Scientist: The target is the tRNA threonylcarbamoyladenosine biosynthesis protein TsaE from Cyanophyceae.

Target sequence: MPETITIEVYADNLHATQAIATQLAQLVQAGTIILLEGNLGSGKTTFMQAFGYALGINTTIASPTFTLIDEYIEGRLPLYHIDLYRLEPSQVPSLHLEEYWRGEDFPLGVVAIEWASKLPSIPAEHLKINLSAPMQSSCNKNEDLYLSQTDITLDEDFIDNLPSDRLIQLIAQGATYVELLKQFQLA

Starting minibinder: VSEEERERRKLNRETLRALTALYHLAKAEGLDEIAEGFNEAKHDHVELVTKLEAELERRARAQ

The predicted pose of the binder on its target:
Amino acid sequence: MPETITIEVYADNLHATQAIATQLAQLVQAGTIILLEGNLGSGKTTFMQAFGYALGINTTIASPTFTLIDEYIEGRLPLYHIDLYRLEPSQVPSLHLEEYWRGEDFPLGVVAIEWASKLPSIPAEHLKINLSAPMQSSCNKNEDLYLSQTDITLDEDFIDNLPSDRLIQLIAQGATYVELLKQFQLA
Amino acid sequence: VSEEERERRKLNRETLRALTALYHLAKAEGLDEIAEGFNEAKHDHVELVTKLEAELERRARAQ
């Protein structure tokens, strides 16, 4: 059975989220698989922008929801940023995404996958990163009523105004990723 | 994986990369609608490749 550990970190603002991403980027190695999770507005793009910048990527990193796969090769490691949201699970095998982490025809780098549940099989060893709002947001039930009652065409403006603090779960599966998180804790 | 399948996978990947490069070119020129057209072409390509691979697999099983 693969080793596993979970670390929860409270990031009290966007800068704290960016600092966590920067710290992880300094520790990752070629062949790293990240499964990135979080609801709309959870800060995934902010996280990936700081992560990529810390790898030495000067290109603006955008959400890959529409581009499907973005490849950034200019930094310390290639970054392969993938979002499977728009695909049906039956379409995903045709992408042969495992080639990104097997490295035979690709330079090995970091593969960051959003909506990884659509993969035909989840790689047994990986780092899962979950971004979510802290539980104190449960006291704002007017937000829930507003979202449920409206014809929302203002989601981007509404999301930009949400509190910026986040709960970040780092979940290692496999010995390499457990060691990475142990190093993350020592820093 | 046969050599023919390896070459097909490479071609499919290179096609997606080319569409991404055209997306970036259009974005750099400020042509946002054209750029998004290349993203839609990427999704159309994935749909067609999915159908192609399913048909090739069906024919291989029938032999």

Colleague: Every structure and every effect on binding here is computed rather than measured.

Scientist: What does L16P do, in the binder's first helix?

Colleague: Predicted affinity is far lower. Binder Leu16 only grazes target Leu95, and the proline version cannot be placed reliably on the target, so there are no new contacts to read. Proline lacks the backbone NH that a helix needs, so the damage is probably to the helix itself. The starting design remains our reference, the best so far.

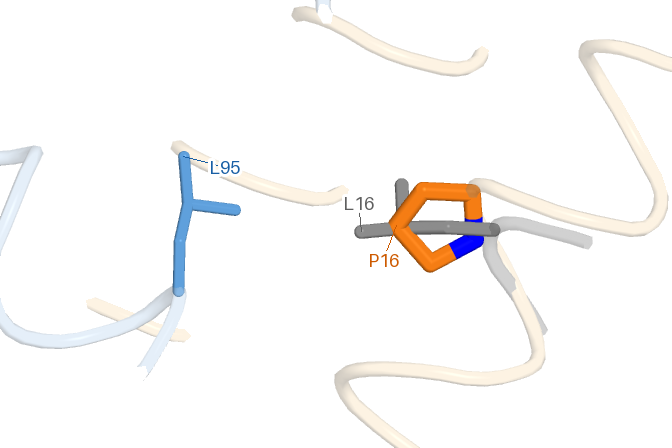
L16P near target Leu95, with the old side chain gray, the new one orange and target residues blue. Each close-up shows one of several predicted models, with close polar atoms joined by dashes; the text follows the consensus of the predictions, so the two can differ.

Scientist: And R13Q+T20V, on the same helix?

Colleague: That pair is predicted to bind far worse. Binder Arg13 forms a salt bridge with target Glu99, hydrogen-bonds to Tyr100 and the His96 backbone, and lies against Tyr100 and Phe106. Binder Thr20 just brushes target Ile69 and Asp70. The edited complex is too uncertain to interpret. Losing arginine's charge and reach is the likelier cause, but this step doesn't separate the edits.

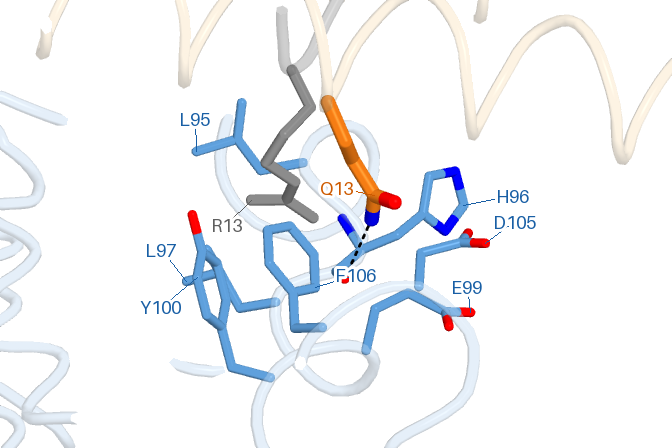
R13Q with nearby target residues, including His96, Glu99, Tyr100 and Phe106.

Scientist: How about E53N, in the second helix?

Colleague: Predicted affinity is about the same, so the reference stays. Binder Glu53 rests against target Ser94 and hydrogen-bonds to His96, whereas asparagine bonds to Ser94. Elsewhere, binder Arg9 gains a hydrogen bond to target His96, and binder Arg6 loses its salt bridge with target Asp105. These polar exchanges seem to cancel.

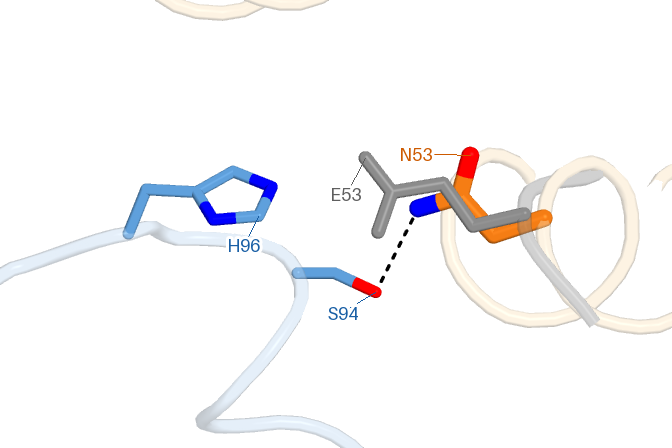
E53N beside target Ser94 and His96.

Scientist: What happens with E47L, also in the second helix?

Colleague: Predicted binding is essentially unchanged, and the edit isn't kept. Glutamate and leucine both make only glancing contact with target Gln91, which may be why trading a charge for a hydrocarbon matters so little.

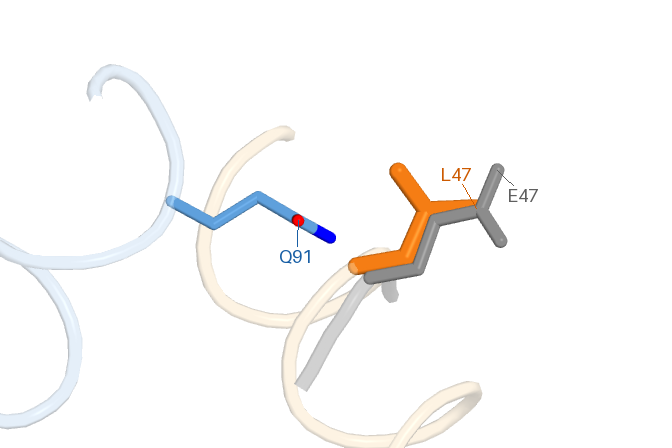
E47L next to target Gln91.

Scientist: Back on the first helix, what about R17K?

Colleague: It is predicted to bind worse. Lysine keeps both the packing and the salt bridge that binder Arg17 makes with target Glu71, so the local contacts don't explain the drop. Binder Arg13 does lose its hydrogen bond to target Tyr100. Perhaps arginine's broad, flat end helps arrange this patch in a way that charge alone cannot.

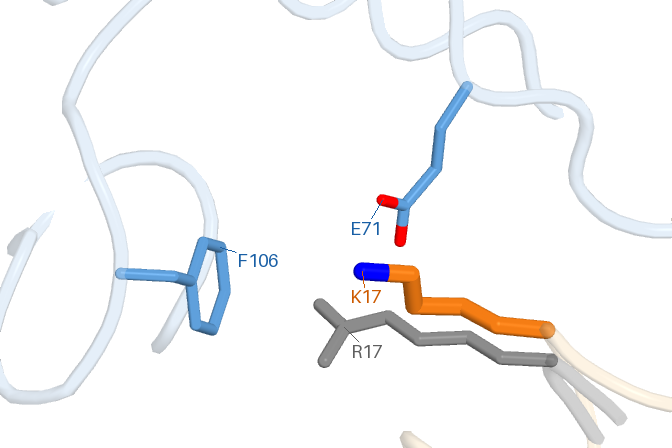
R17K with target Glu71 and Phe106.

Scientist: What of Y23F+E47A, one edit on each helix?

Colleague: Predicted affinity holds level, and the reference stands. Phenylalanine lies against target Thr67 just as binder Tyr23 does, suggesting that the hydroxyl is dispensable. Binder Ala47, like the glutamate, only skims target Gln91.

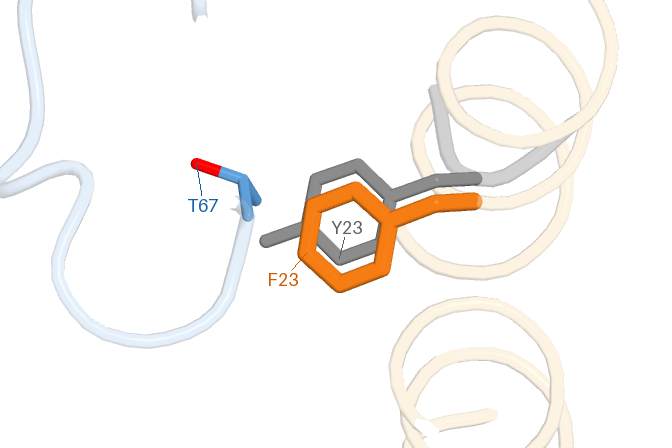
Y23F beside target Thr67.

Scientist: How does N39D fare, in the second helix?

Colleague: Predicted affinity is lower. Binder Asn39 sits against target Phe66 and Thr67. Aspartate keeps the Phe66 contact and gains a salt bridge with target Arg86, but lets go of Thr67. Hydrogen bonds also disappear from binder His43 to the target's Phe66 backbone and from binder Arg13 to target Tyr100. The new ion pair may not repay those losses and the cost of stripping water from a charge.

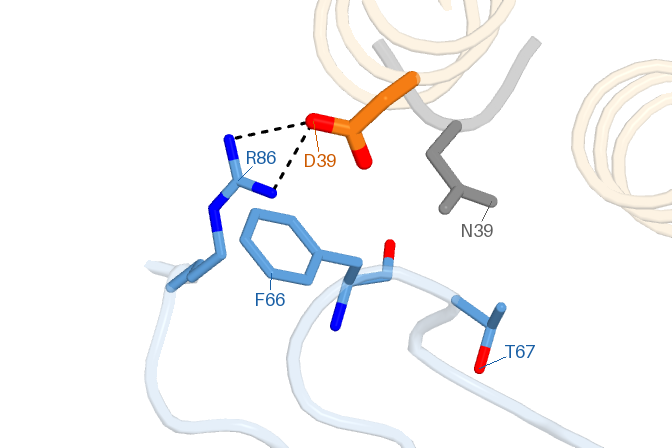
N39D among target Phe66, Thr67 and Arg86.

Scientist: And E36Q+E47Q, which neutralizes two acids on that helix?

Colleague: It is predicted to bind about as well as the reference, and neither edit is kept. Binder Glu36 grazes target Phe66, and glutamine grazes both Phe66 and Arg86. Binder position 47 still only brushes target Gln91. Neither charge seems important in this design.

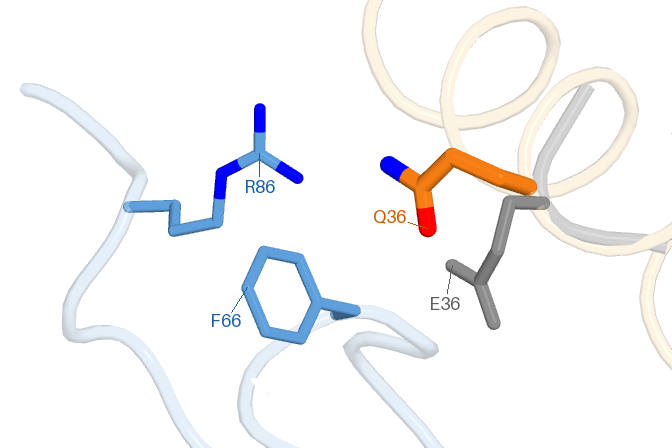
E36Q near target Phe66 and Arg86.

Scientist: What does R9S do, early in the first helix?

Colleague: It lowers predicted affinity. Serine still touches target His96, but binder Arg9's salt bridge with target Glu99 becomes a hydrogen bond. Binder Arg6 also loses target Asp105, and binder Arg13 loses both its bond and its packing with target Tyr100. A long, positive side chain here plausibly steadies its neighbours against this acidic surface.

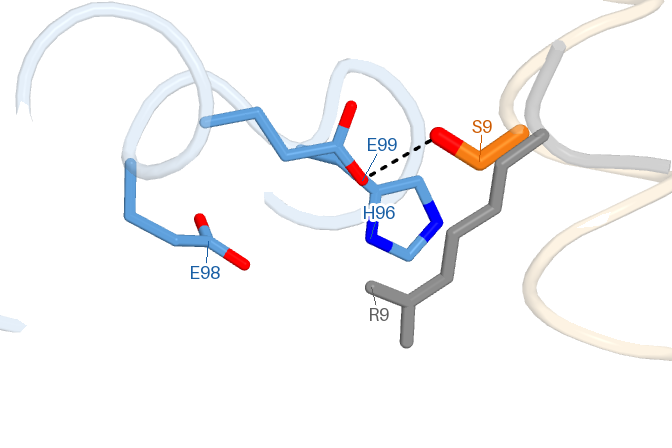
R9S with target His96, Glu98 and Glu99.

Scientist: What about N39S+K51R, both in the second helix?

Colleague: This design is predicted to bind better and becomes the reference, with both edits carried forward. Binder Ser39 gives up asparagine's contact with target Thr67, but stays against Phe66 and hydrogen-bonds to its backbone and to Arg86. The first helix gains too: binder Thr20 meets target Thr67, binder Tyr23 reaches target Phe66, and binder His24 hydrogen-bonds to target Asp70. Binder His43 loses its bond to the target's Phe66 backbone, so that bond appears expendable.

A small, neutral hydroxyl side chain may let this target loop settle against both helices. Neither lysine nor arginine at binder position 51 makes lasting contact, so serine is the likelier contributor, though it isn't tested alone.

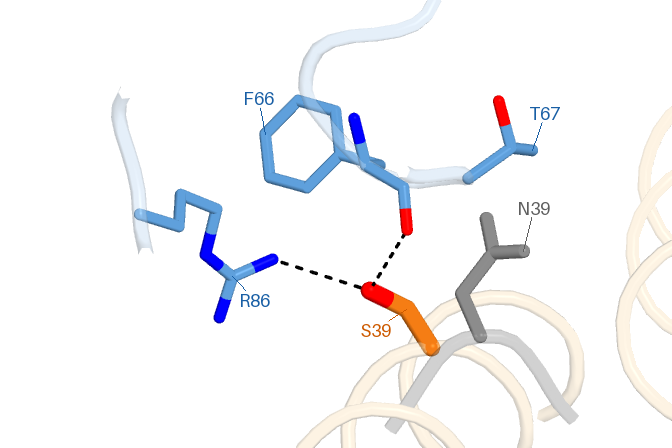
N39S among target Phe66, Thr67 and Arg86.

Scientist: From that reference, how does the charge reversal R9E turn out?

Colleague: Predicted affinity is lower. Glutamate preserves binder Arg9's packing and hydrogen bond with target His96, but the salt bridge with target Glu99 gives way to two negative charges close together. A new contact between binder Val49 and target Ser94 doesn't make up for it. Together with R9S, this argues for a positive charge here.

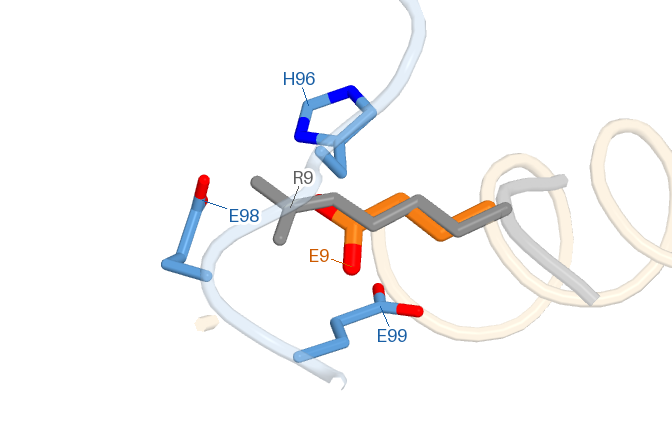
R9E with target His96, Glu98 and Glu99.

Scientist: And Y23S+E36D, shortening a side chain on each helix?

Colleague: The pair is predicted to bind worse. In this reference, binder Tyr23 covers target Phe66 and Thr67, and binder Glu36 now forms a salt bridge with target Arg86. Neither replacement keeps a stable contact, presumably for lack of reach. Binder Thr20 and His24 lose their recent gains, and binder Ser39 loses its bond to the target backbone, although binder Lys42 adds one at target Ile69. Either edit, or both, could be responsible.

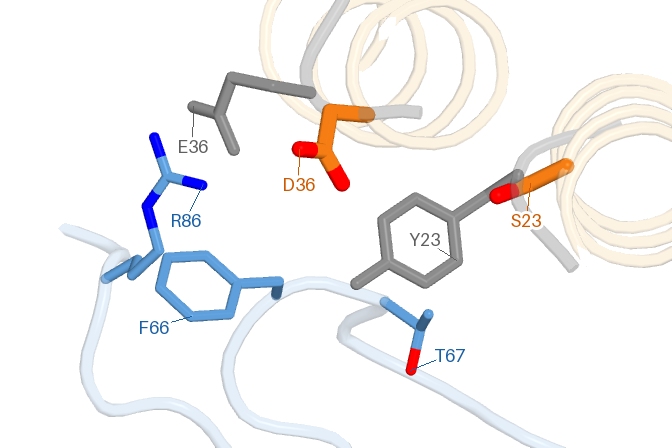
Y23S+E36D with target Phe66, Thr67 and Arg86.

Scientist: What comes of R13I+E53L, making a charged position on each helix hydrophobic?

Colleague: Lower predicted affinity. Binder Ile13 touches only target Phe106, giving up arginine's salt bridge with Glu99, packing with Tyr100 and bonds to the Leu95 and His96 backbone. Binder Leu53 stays against target Ser94 but loses His96. Nearby, binder Val46 shifts from target Leu95 to Gln91, binder Val49 meets target Ser94 while binder Thr50 loses its bond there, and binder Arg9 ends up near the like-charged target Arg102. This region seems to need polar partners, though the blame can't be divided between the edits.

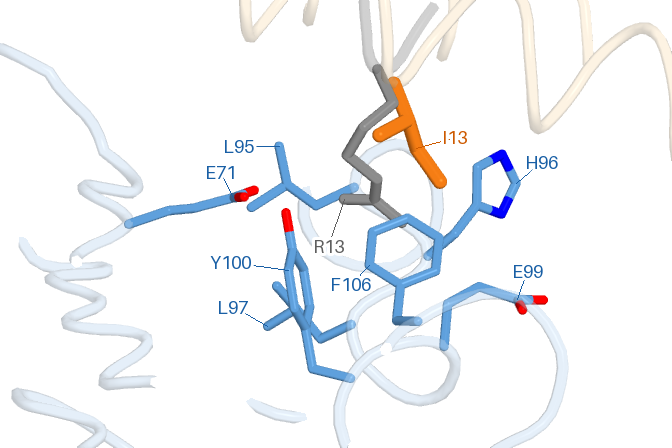
R13I with surrounding target residues, including Leu95, His96, Glu99, Tyr100 and Phe106.

Scientist: How about T50N, in the second helix?

Colleague: It is predicted to bind worse. Binder Thr50 rests against target Gln91 and hydrogen-bonds to Ser94. Asparagine trades both for a bond to the target's Ser90 backbone, while binder His43 gains one to the target's Arg86 backbone. Threonine's compact pairing of methyl and hydroxyl probably fits this target helix better than an amide does.

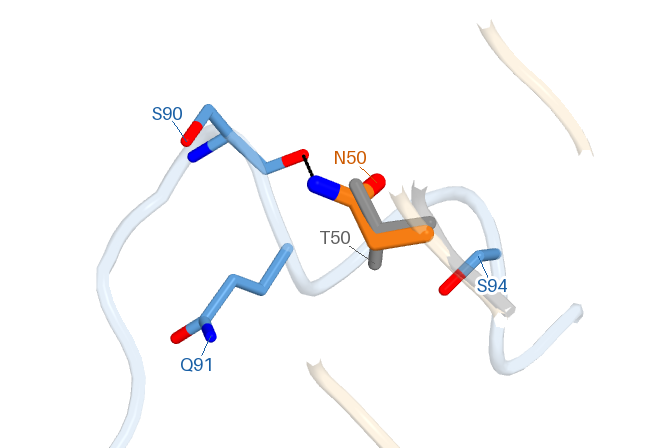
T50N near target Ser90, Gln91 and Ser94.

Scientist: What does H43F do, midway along that helix?

Colleague: Predicted affinity is higher, and the edit joins the reference. Binder His43 lies against target Arg86 alone, whereas phenylalanine contacts Phe66, Leu68, Arg86 and Leu87. Binder Lys42 also gains a hydrogen bond to the target's Ile69 backbone. The surroundings of the ring are largely hydrophobic, so phenylalanine likely fills them without the cost of burying histidine's nitrogens.

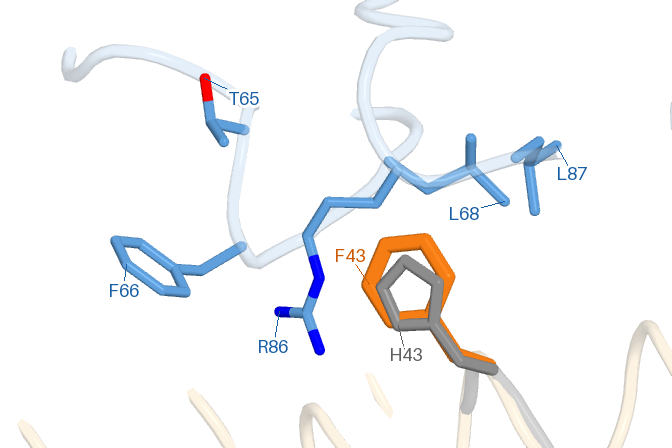
H43F among target Thr65, Phe66, Leu68, Arg86 and Leu87.

Scientist: And K42I, right next to it?

Colleague: That is predicted to bind better, and it becomes the reference. Binder Lys42 leans on target Thr67 and hydrogen-bonds to the backbone of Thr67 and Ile69. Isoleucine keeps only the packing, and binder Glu53 loses its packing with target His96, so the contacts don't explain the gain. Possibly lysine's bonds fail to repay the cost of partly burying its charge.

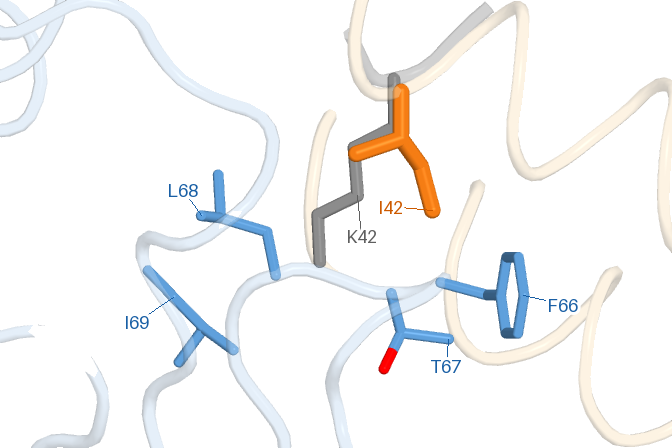
K42I beside target Phe66, Thr67, Leu68 and Ile69.

Scientist: Which design is best overall?

Colleague: The one carrying N39S+K42I+H43F+K51R. It is predicted to bind far better than the start, with a confidently modelled interface.

Final sequence: VSEEERERRKLNRETLRALTALYHLAKAEGLDEIAEGFSEAIFDHVELVTRLEAELERRARAQ

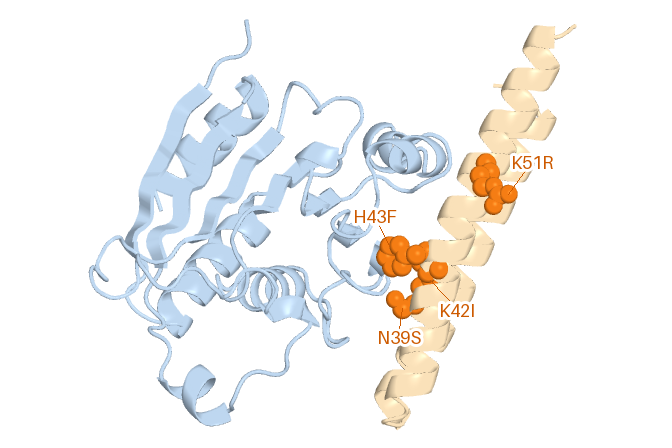
The whole final complex, with the target pale blue, the binder pale orange and the side chains that differ from the start as orange spheres.

Scientist: So what does this target want from a binder?

Colleague: On the first helix, the predictions favor arginines facing the target's acids: binder Arg9 and Arg13 at target Glu99, and binder Arg17 at target Glu71. Binder Arg13 also engages the target's backbone, Tyr100 and Phe106, though it is never edited alone.

Around the target's Phe66 loop, they favor a small, neutral hydrogen-bonding residue at binder position 39, a hydrophobic one at 42, a nonpolar ring at 43 and probably an aromatic at 23. At target Ser94, they favor binder Thr50 and possibly a polar residue at 53. Binder position 47 tolerates every replacement tried in the starting design, although its glutamate hydrogen-bonds to target Gln91 in the final one.

In the binder, they disfavor proline within the first helix, replacing those arginines (even with lysine at 17), an acid at 9 or 39, asparagine at 50, and shortening 23 and 36 together.